# Editing a minibinder against McjB

The target was the microcin J25-processing protein McjB C-terminal domain-containing protein, from bacteria.

Target sequence: MITQLIQFGRLKPAEKKFFIKSCWLMIFFRIALKRRPFQQIMAETKVMTGKITTGKSQEIRLHRAARLAKTAGSIIPFSTCLSRALAGYVLLAEQGFETTLHIGVTRDDSYGFEAHAWLTHNNSIILGNLPDLDKYQELPLQ

Starting binder: NEEERDAERFIRHAERFLRREEFRLRRLEENGGKLGESDKVLIEIFKEMLKSMKEFFKNPREINREQIERVEEMKEVMRILADWLVEAMEQ

Here is the predicted structure of the unmutated complex.
Amino acid sequence: MITQLIQFGRLKPAEKKFFIKSCWLMIFFRIALKRRPFQQIMAETKVMTGKITTGKSQEIRLHRAARLAKTAGSIIPFSTCLSRALAGYVLLAEQGFETTLHIGVTRDDSYGFEAHAWLTHNNSIILGNLPDLDKYQELPLQ
Amino acid sequence: NEEERDAERFIRHAERFLRREEFRLRRLEENGGKLGESDKVLIEIFKEMLKSMKEFFKNPREINREQIERVEEMKEVMRILADWLVEAMEQ
């Protein structure tokens, strides 16, 4: 708790805004996913982020932005991998990075089906990586 | 406990939804229509996820935060599949 407050105080102003917005978006998407159809949420999100991804100065580099979003996800209680991935999608688009959302499932002999969501940028996983992600079958959602 | 009651409600709703969509599928096939191959895969995934949730809550135990998160993630993905299947059946 205290260490996180000290680390937050050391963030640059743009990074503070990114981090706070990460937290808010994770909460927003958790609520939205419970109340609204996913296809509507994605359509509205793509419209919101489909405005020109600005070629203006990017204030936060990709991998630092991903780390900040990952840290925000670890702090927000009851966030899910999907809410974290959607928040990352929006925030990285605002920083000028185009990402792809993936949703997949896997069979686990002990637990049955497991579900996961992650983001890629240029086919590299930048958020939501798992050691065994290669066993997940991506859902055929078009 | 509250998580078990919430899961029971979700499972009941999911079972009703599945029965309705299976009925719609039979009617579609009787009228010469066909559901797409990917949509058939999504129905089977939904069934397997529902089975997994029922198995998880079959033997009540203390549920930790990590397990609560996994249950919520399963519910989210099942809702997404349900929404997708409704759209597919209306077309």

Nothing was measured in a laboratory: structures and outcomes alike were computed predictions.

## L42T, E48P, R70A, E76K

I'd call this mutant a heavy loser for predicted binding against the starting design, which remained the reference (the best design so far). Binder L42 had rested on target L139, P140 and L141, while binder E48, R70 and E76 had formed salt bridges with target R107, E114 and R30, respectively. No reliable bound arrangement emerged. Losing these charge pairs and putting proline in a helix could both have contributed.

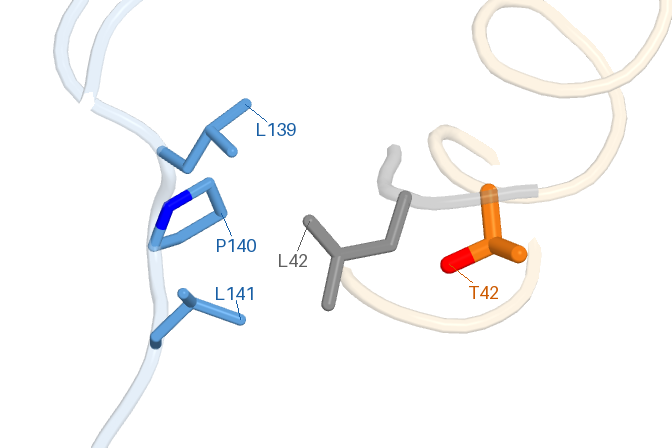
L42T laid onto the reference pose near target L139, P140 and L141, with the old side chain gray, the new one orange and target residues blue. In every panel, a dashed line is a polar contact in that particular model; the text counts only contacts that most of the models share.

## I45F, R65N, E76M, V77R

These edits likely made a far poorer binder than the reference, and its placement was uncertain. Binder V77 had sat against target I103 and A115, a nonpolar patch probably ill suited to a long, charged arginine. E76M also removed the partner of target R30, and I45F added bulk where the binder had met target V105, F113 and L139.

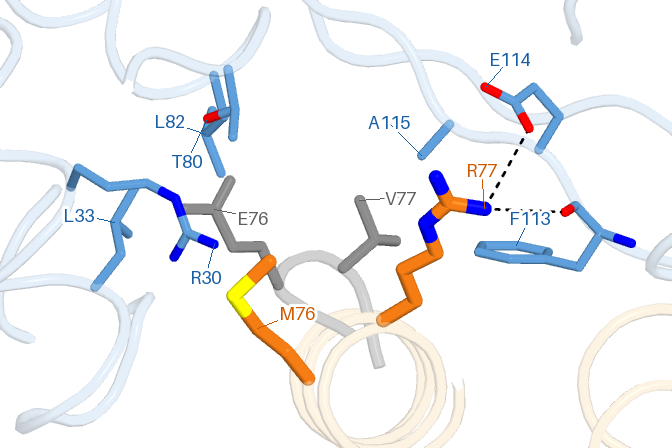
V77R and E76M with target R30, L33, T80 and A115.

## I45E, I80Y

With I45E and I80Y, the modelled complex seemed far more loosely bound. Binder E45 only grazed target V105, F113 and Q137, suggesting that a carboxylate was a poor substitute for isoleucine on this largely hydrophobic surface. Binder Y80 kept target F38 and reached L141, but binder S38, L42 and D83 each lost packing.

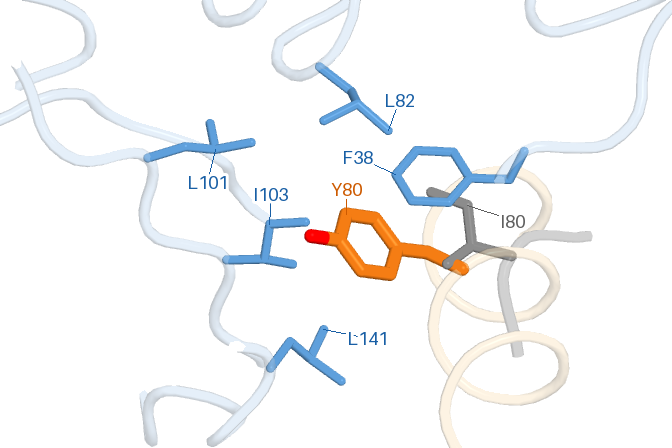
I80Y with target F38, L82, I103 and L141.

## L42Y, I80Y

The L42Y and I80Y substitutions reduced predicted affinity. Binder Y80 added packing against target L139 and L141 and a hydrogen bond to the P140 backbone. However, binder Y42 lost target L141, and binder I45 lost target L139. The larger rings may have made room for themselves by displacing their neighbors.

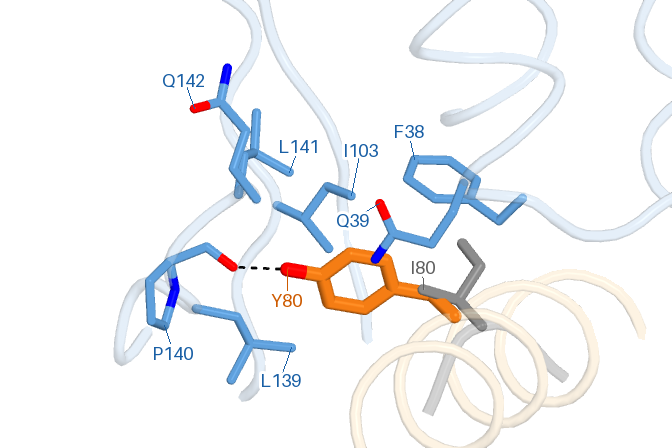
I80Y with target F38, L139, P140 and L141.

## L42I, E73D, E76D, D83Y

The bottom line on this mutant: predicted binding was about the same, and the reference stayed. Binder D76 preserved the salt bridge to target R30 and the hydrogen bond to T80, so a shorter acid apparently sufficed. Binder D73 still bonded to the target C81 backbone, though no longer to R84. Binder I42 retained only target P140, and binder Y83 traded a bond to the target F38 backbone for packing against Q39.

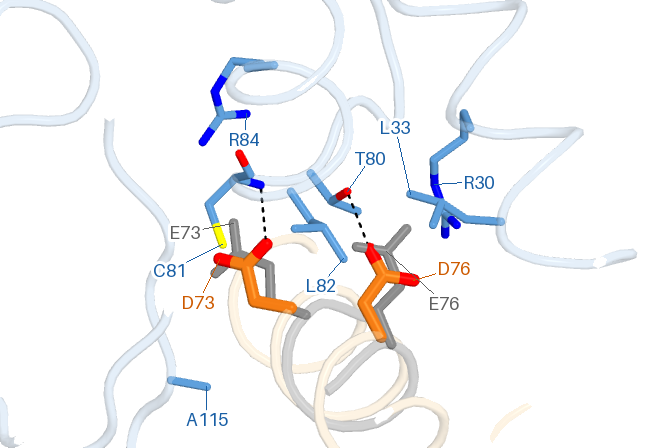
E76D and E73D with target R30, T80, C81 and R84.

## I45L, E48A, E72A, I80V

This mutant was worth a look because it impaired predicted binding. The alanines removed the salt bridges from binder E48 to target R107 and from binder E72 to target R30. Binder L45 no longer reached target L139, although binder V80 still met target F38. Lost charge pairing and altered packing were both plausible causes.

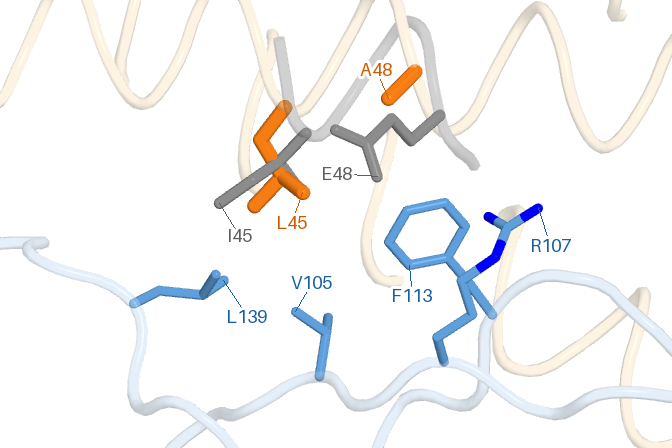
I45L and E48A with target V105, R107, F113 and L139.

## E69Y, E87S

I'd call E69Y with E87S neutral for predicted binding, and neither was kept. Binder position 69 exchanged its salt bridge with target R84 for packing and a backbone hydrogen bond at target P77. Binder S87 hydrogen-bonded to target Q39, which the glutamate had only brushed. Either the changes balanced or these positions mattered little.

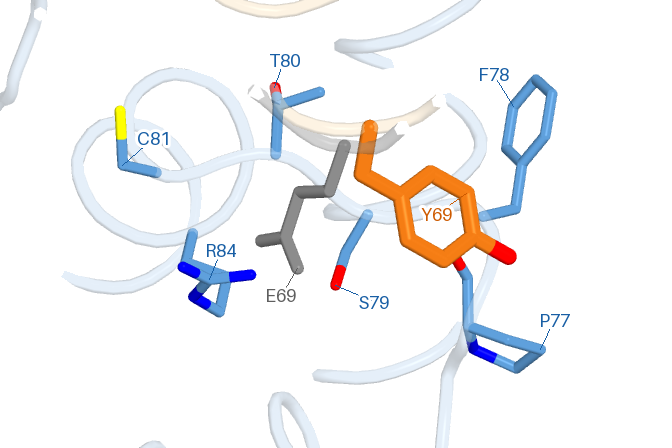
E69Y with target P77, F78 and R84.

## E48N, R70Q

E48N and R70Q likely gave a poorer binder than the reference. Binder N48 had no lasting contact, and binder Q70 only skimmed target F113 and E114. The salt bridges to target R107 and E114 were gone, as was the bond from binder S52 to the target F113 backbone. Polarity alone seemed insufficient for this pair of positions.

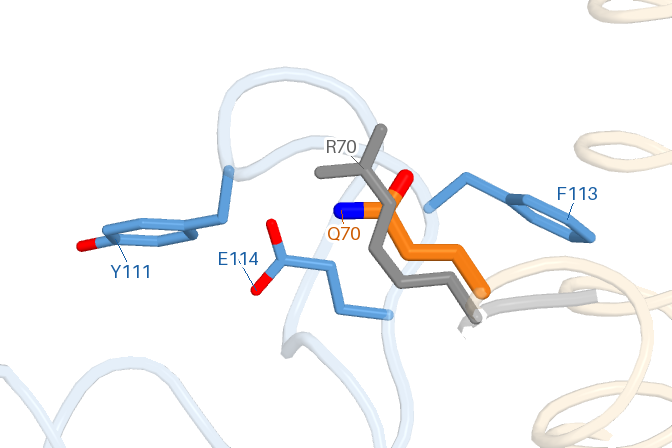
R70Q with target Y111, F113 and E114.

## L42V, R70M

With L42V and R70M, the complex was predicted to be much more loosely bound. Valine may have been too short to span target L139 to L141 as binder L42 had, and methionine could not pair with the charge of target E114. The binder could not be placed reliably, so no new contacts supported either explanation.

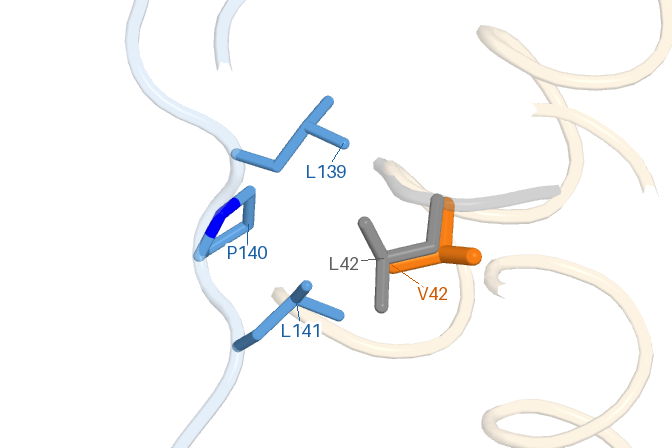
L42V laid onto the reference pose near target L139, P140 and L141.

## R65K, E73D

The R65K and E73D substitutions enhanced predicted affinity, and this mutant became the reference. Binder position 65 had no stable target contact before or after. Binder D73 kept its packing and backbone hydrogen bond at target C81 while giving up T80 and R84. Elsewhere, binder V41 gained target P140 and binder L81 gained target L139. The shorter acid may have let the helices settle differently, but E73D had also appeared in a neutral mutant, and neither edit was tested alone.

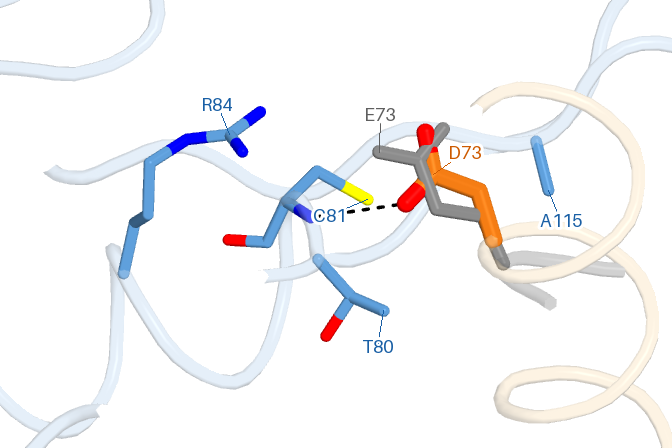
E73D with target T80, C81, R84 and A115.

## E72M, I80T, D83R, E87D

The bottom line on these edits: poorer predicted binding than the new reference. Binder M72 lay against target F78 and T80 instead of pairing with R30. Binder R83 bonded to the target backbone at L33 and R36, abandoning the aspartate's hold on P37, F38 and Q39. Binder T80 kept isoleucine's partners but was more polar, and binder D87 touched target Q39. The new contacts apparently did not repay the losses.

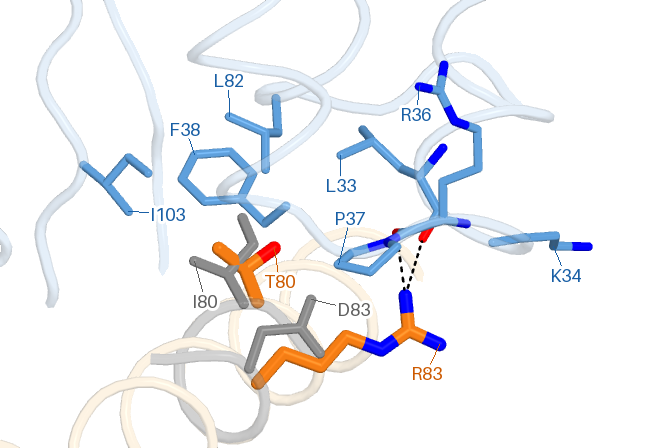
D83R and I80T with target L33, R36, P37, F38 and L82.

## R70F, R79V

This pair merited a look because it hardly moved predicted binding; it was not carried forward. Binder F70 lay against target Y111 and E114 as arginine had, without the salt bridge, suggesting that a broad, flat group could serve here even without a charge. However, R79V removed a positive binder charge near target R30, and that relief might have masked a cost.

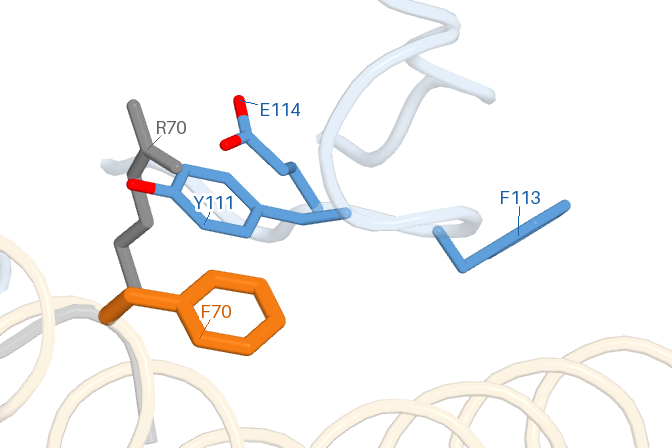
R70F with target Y111, F113 and E114.

## S38I, M74F

I'd call S38I with M74F a loser for predicted binding. Binder I38 still met target P140, and binder F74 touched target E114 as well as F113. Yet binder V41, L42 and I45 lost target P140, L139 and V105, respectively. Added bulk at either edited position may have nudged the binder's second helix away.

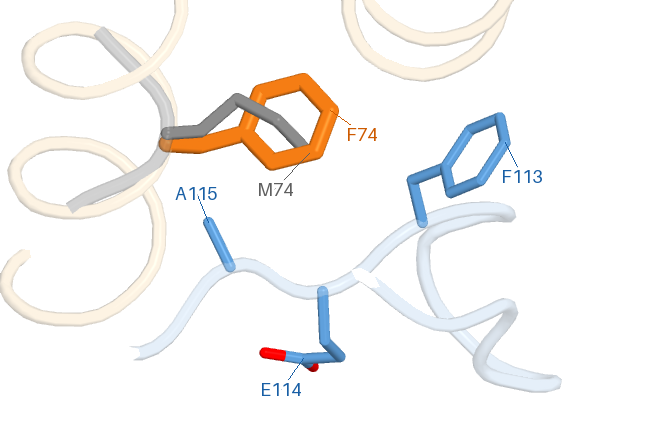
M74F with target F113, E114 and A115.

## S38R, I45K, M74S, E76L

These edits likely produced a much poorer binder than the reference, with no dependable bound structure. Charges now occupied binder positions that had faced nonpolar target P140, V105 and L139. Serine offered little to replace binder M74 against target F113, and leucine could not reproduce the polar bonds from binder E76 to target R30 and T80. Any of these could have hurt.

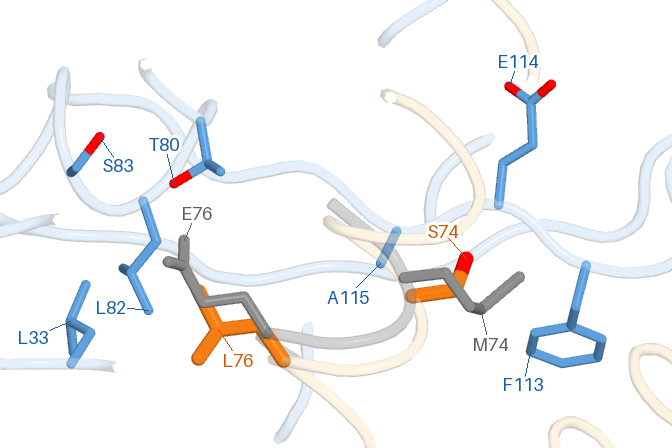
E76L and M74S with target L33, T80, L82 and F113.

## E76Q, D83S

With E76Q and D83S, the computed complex seemed more loosely bound. Binder Q76 kept the hydrogen bond to target T80 but lost the R30 salt bridge and the packing against L33 and L82. Binder S83 let go of target P37 and F38 and scarcely reached Q39. Because glutamine resembles glutamate in size, the missing charge was a natural suspect, though D83S could have shared the blame.

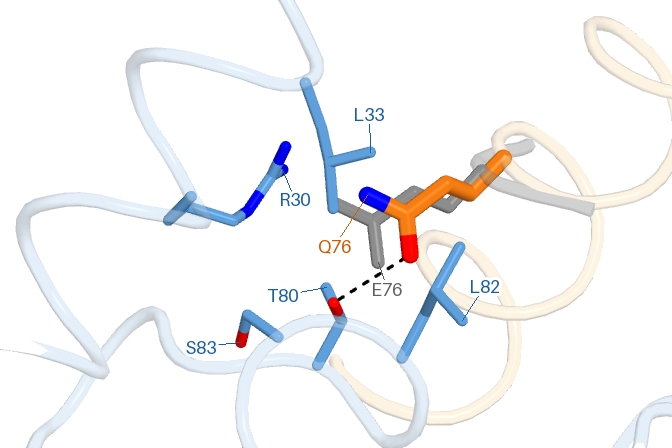
E76Q with target R30, L33, T80 and L82.

## R70A, E76A

The R70A and E76A substitutions sharply reduced predicted affinity. Binder A70 no longer engaged target Y111 or E114, and binder A76 lost target R30, L33 and T80, keeping only faint contact with L82. Cutting both side chains to methyl groups removed packing and charge pairing together, which probably explained the large drop.

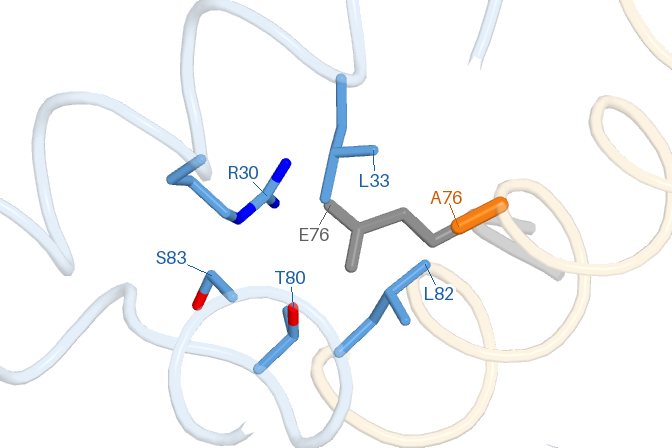
E76A with target R30, L33, T80 and L82.

## M53L, K54M, V71I, R79K

The bottom line on this mutant: improved predicted binding, making it the reference. Binder R79 had sat near the like charge of target R30, whereas binder K79 hydrogen-bonded to the target backbone at L33 and R36 and lay against L33 and K34. Lysine suits the exposed carbonyls typical of such a helix end. Binder I45 also gained target F113, and binder I80 gained target I103. The other edited residues made no lasting target contact but might have adjusted the binder's fold, so the credit belonged to the set.

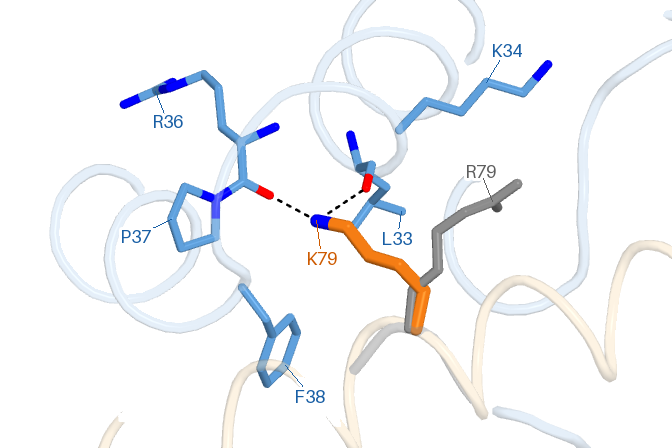
R79K with target L33, K34 and R36.

## M74I, E76D

This mutant deserved a look because it left predicted binding about level, and the reference stayed. Binder D76 again held target R30, T80 and L82, while losing L33. Binder I74 kept target E114 but not F113. Modest packing losses seemed tolerable with the acid retained at binder position 76.

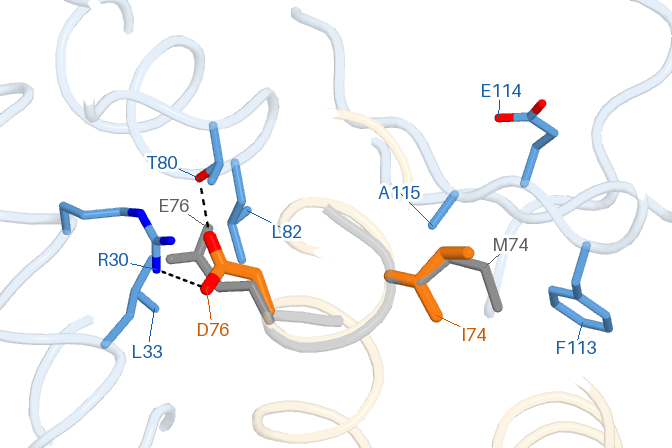
E76D and M74I with target R30, T80, L82, F113 and E114.

## The resulting design

The best design overall carried M53L, K54M, R65K, V71I, E73D and R79K. It was predicted to bind better than the starting design, with a confidently modelled interface.

Final binder: NEEERDAERFIRHAERFLRREEFRLRRLEENGGKLGESDKVLIEIFKEMLKSLMEFFKNPREINKEQIERIEDMKEVMKILADWLVEAMEQ

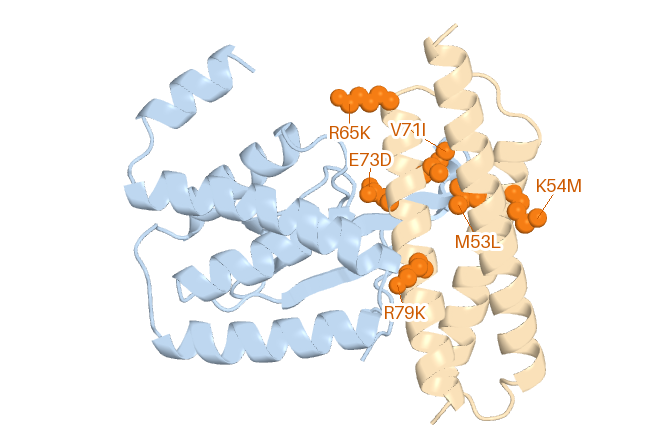
The whole final complex, with the target pale blue, the binder pale orange and side chains that differ from the start as orange spheres.

## What this target wants from a binder

Because edits always came in groups, the preferences at single positions were inferences. The predictions favored a closely fitted hydrophobic face on the binder's second and third helices. Binder L42, I45 and M49 covered target V105, F113 and L139 to L141, while binder V77, I80 and W84 covered target F38, I103, A115 and L141. Medium-sized nonpolar side chains were preferred at the edited binder sites: leucine or isoleucine at 42, isoleucine at 45 and 80, methionine or isoleucine at 74, and valine at 77.

Around that face, the predictions most consistently favored an acid, glutamate or aspartate, at binder position 76, facing target R30 and T80. They also favored keeping binder E48 and E72 opposite target R107 and R30, and arginine or phenylalanine at binder position 70. Binder D73, K79 and D83 supplied hydrogen bonds to the target backbone, although a mutant with tyrosine at 83 was tolerated.

The predictions argued against charges or added aromatic bulk at the edited hydrophobic positions, alanine at binder position 70, and any loss of the acid at binder position 76.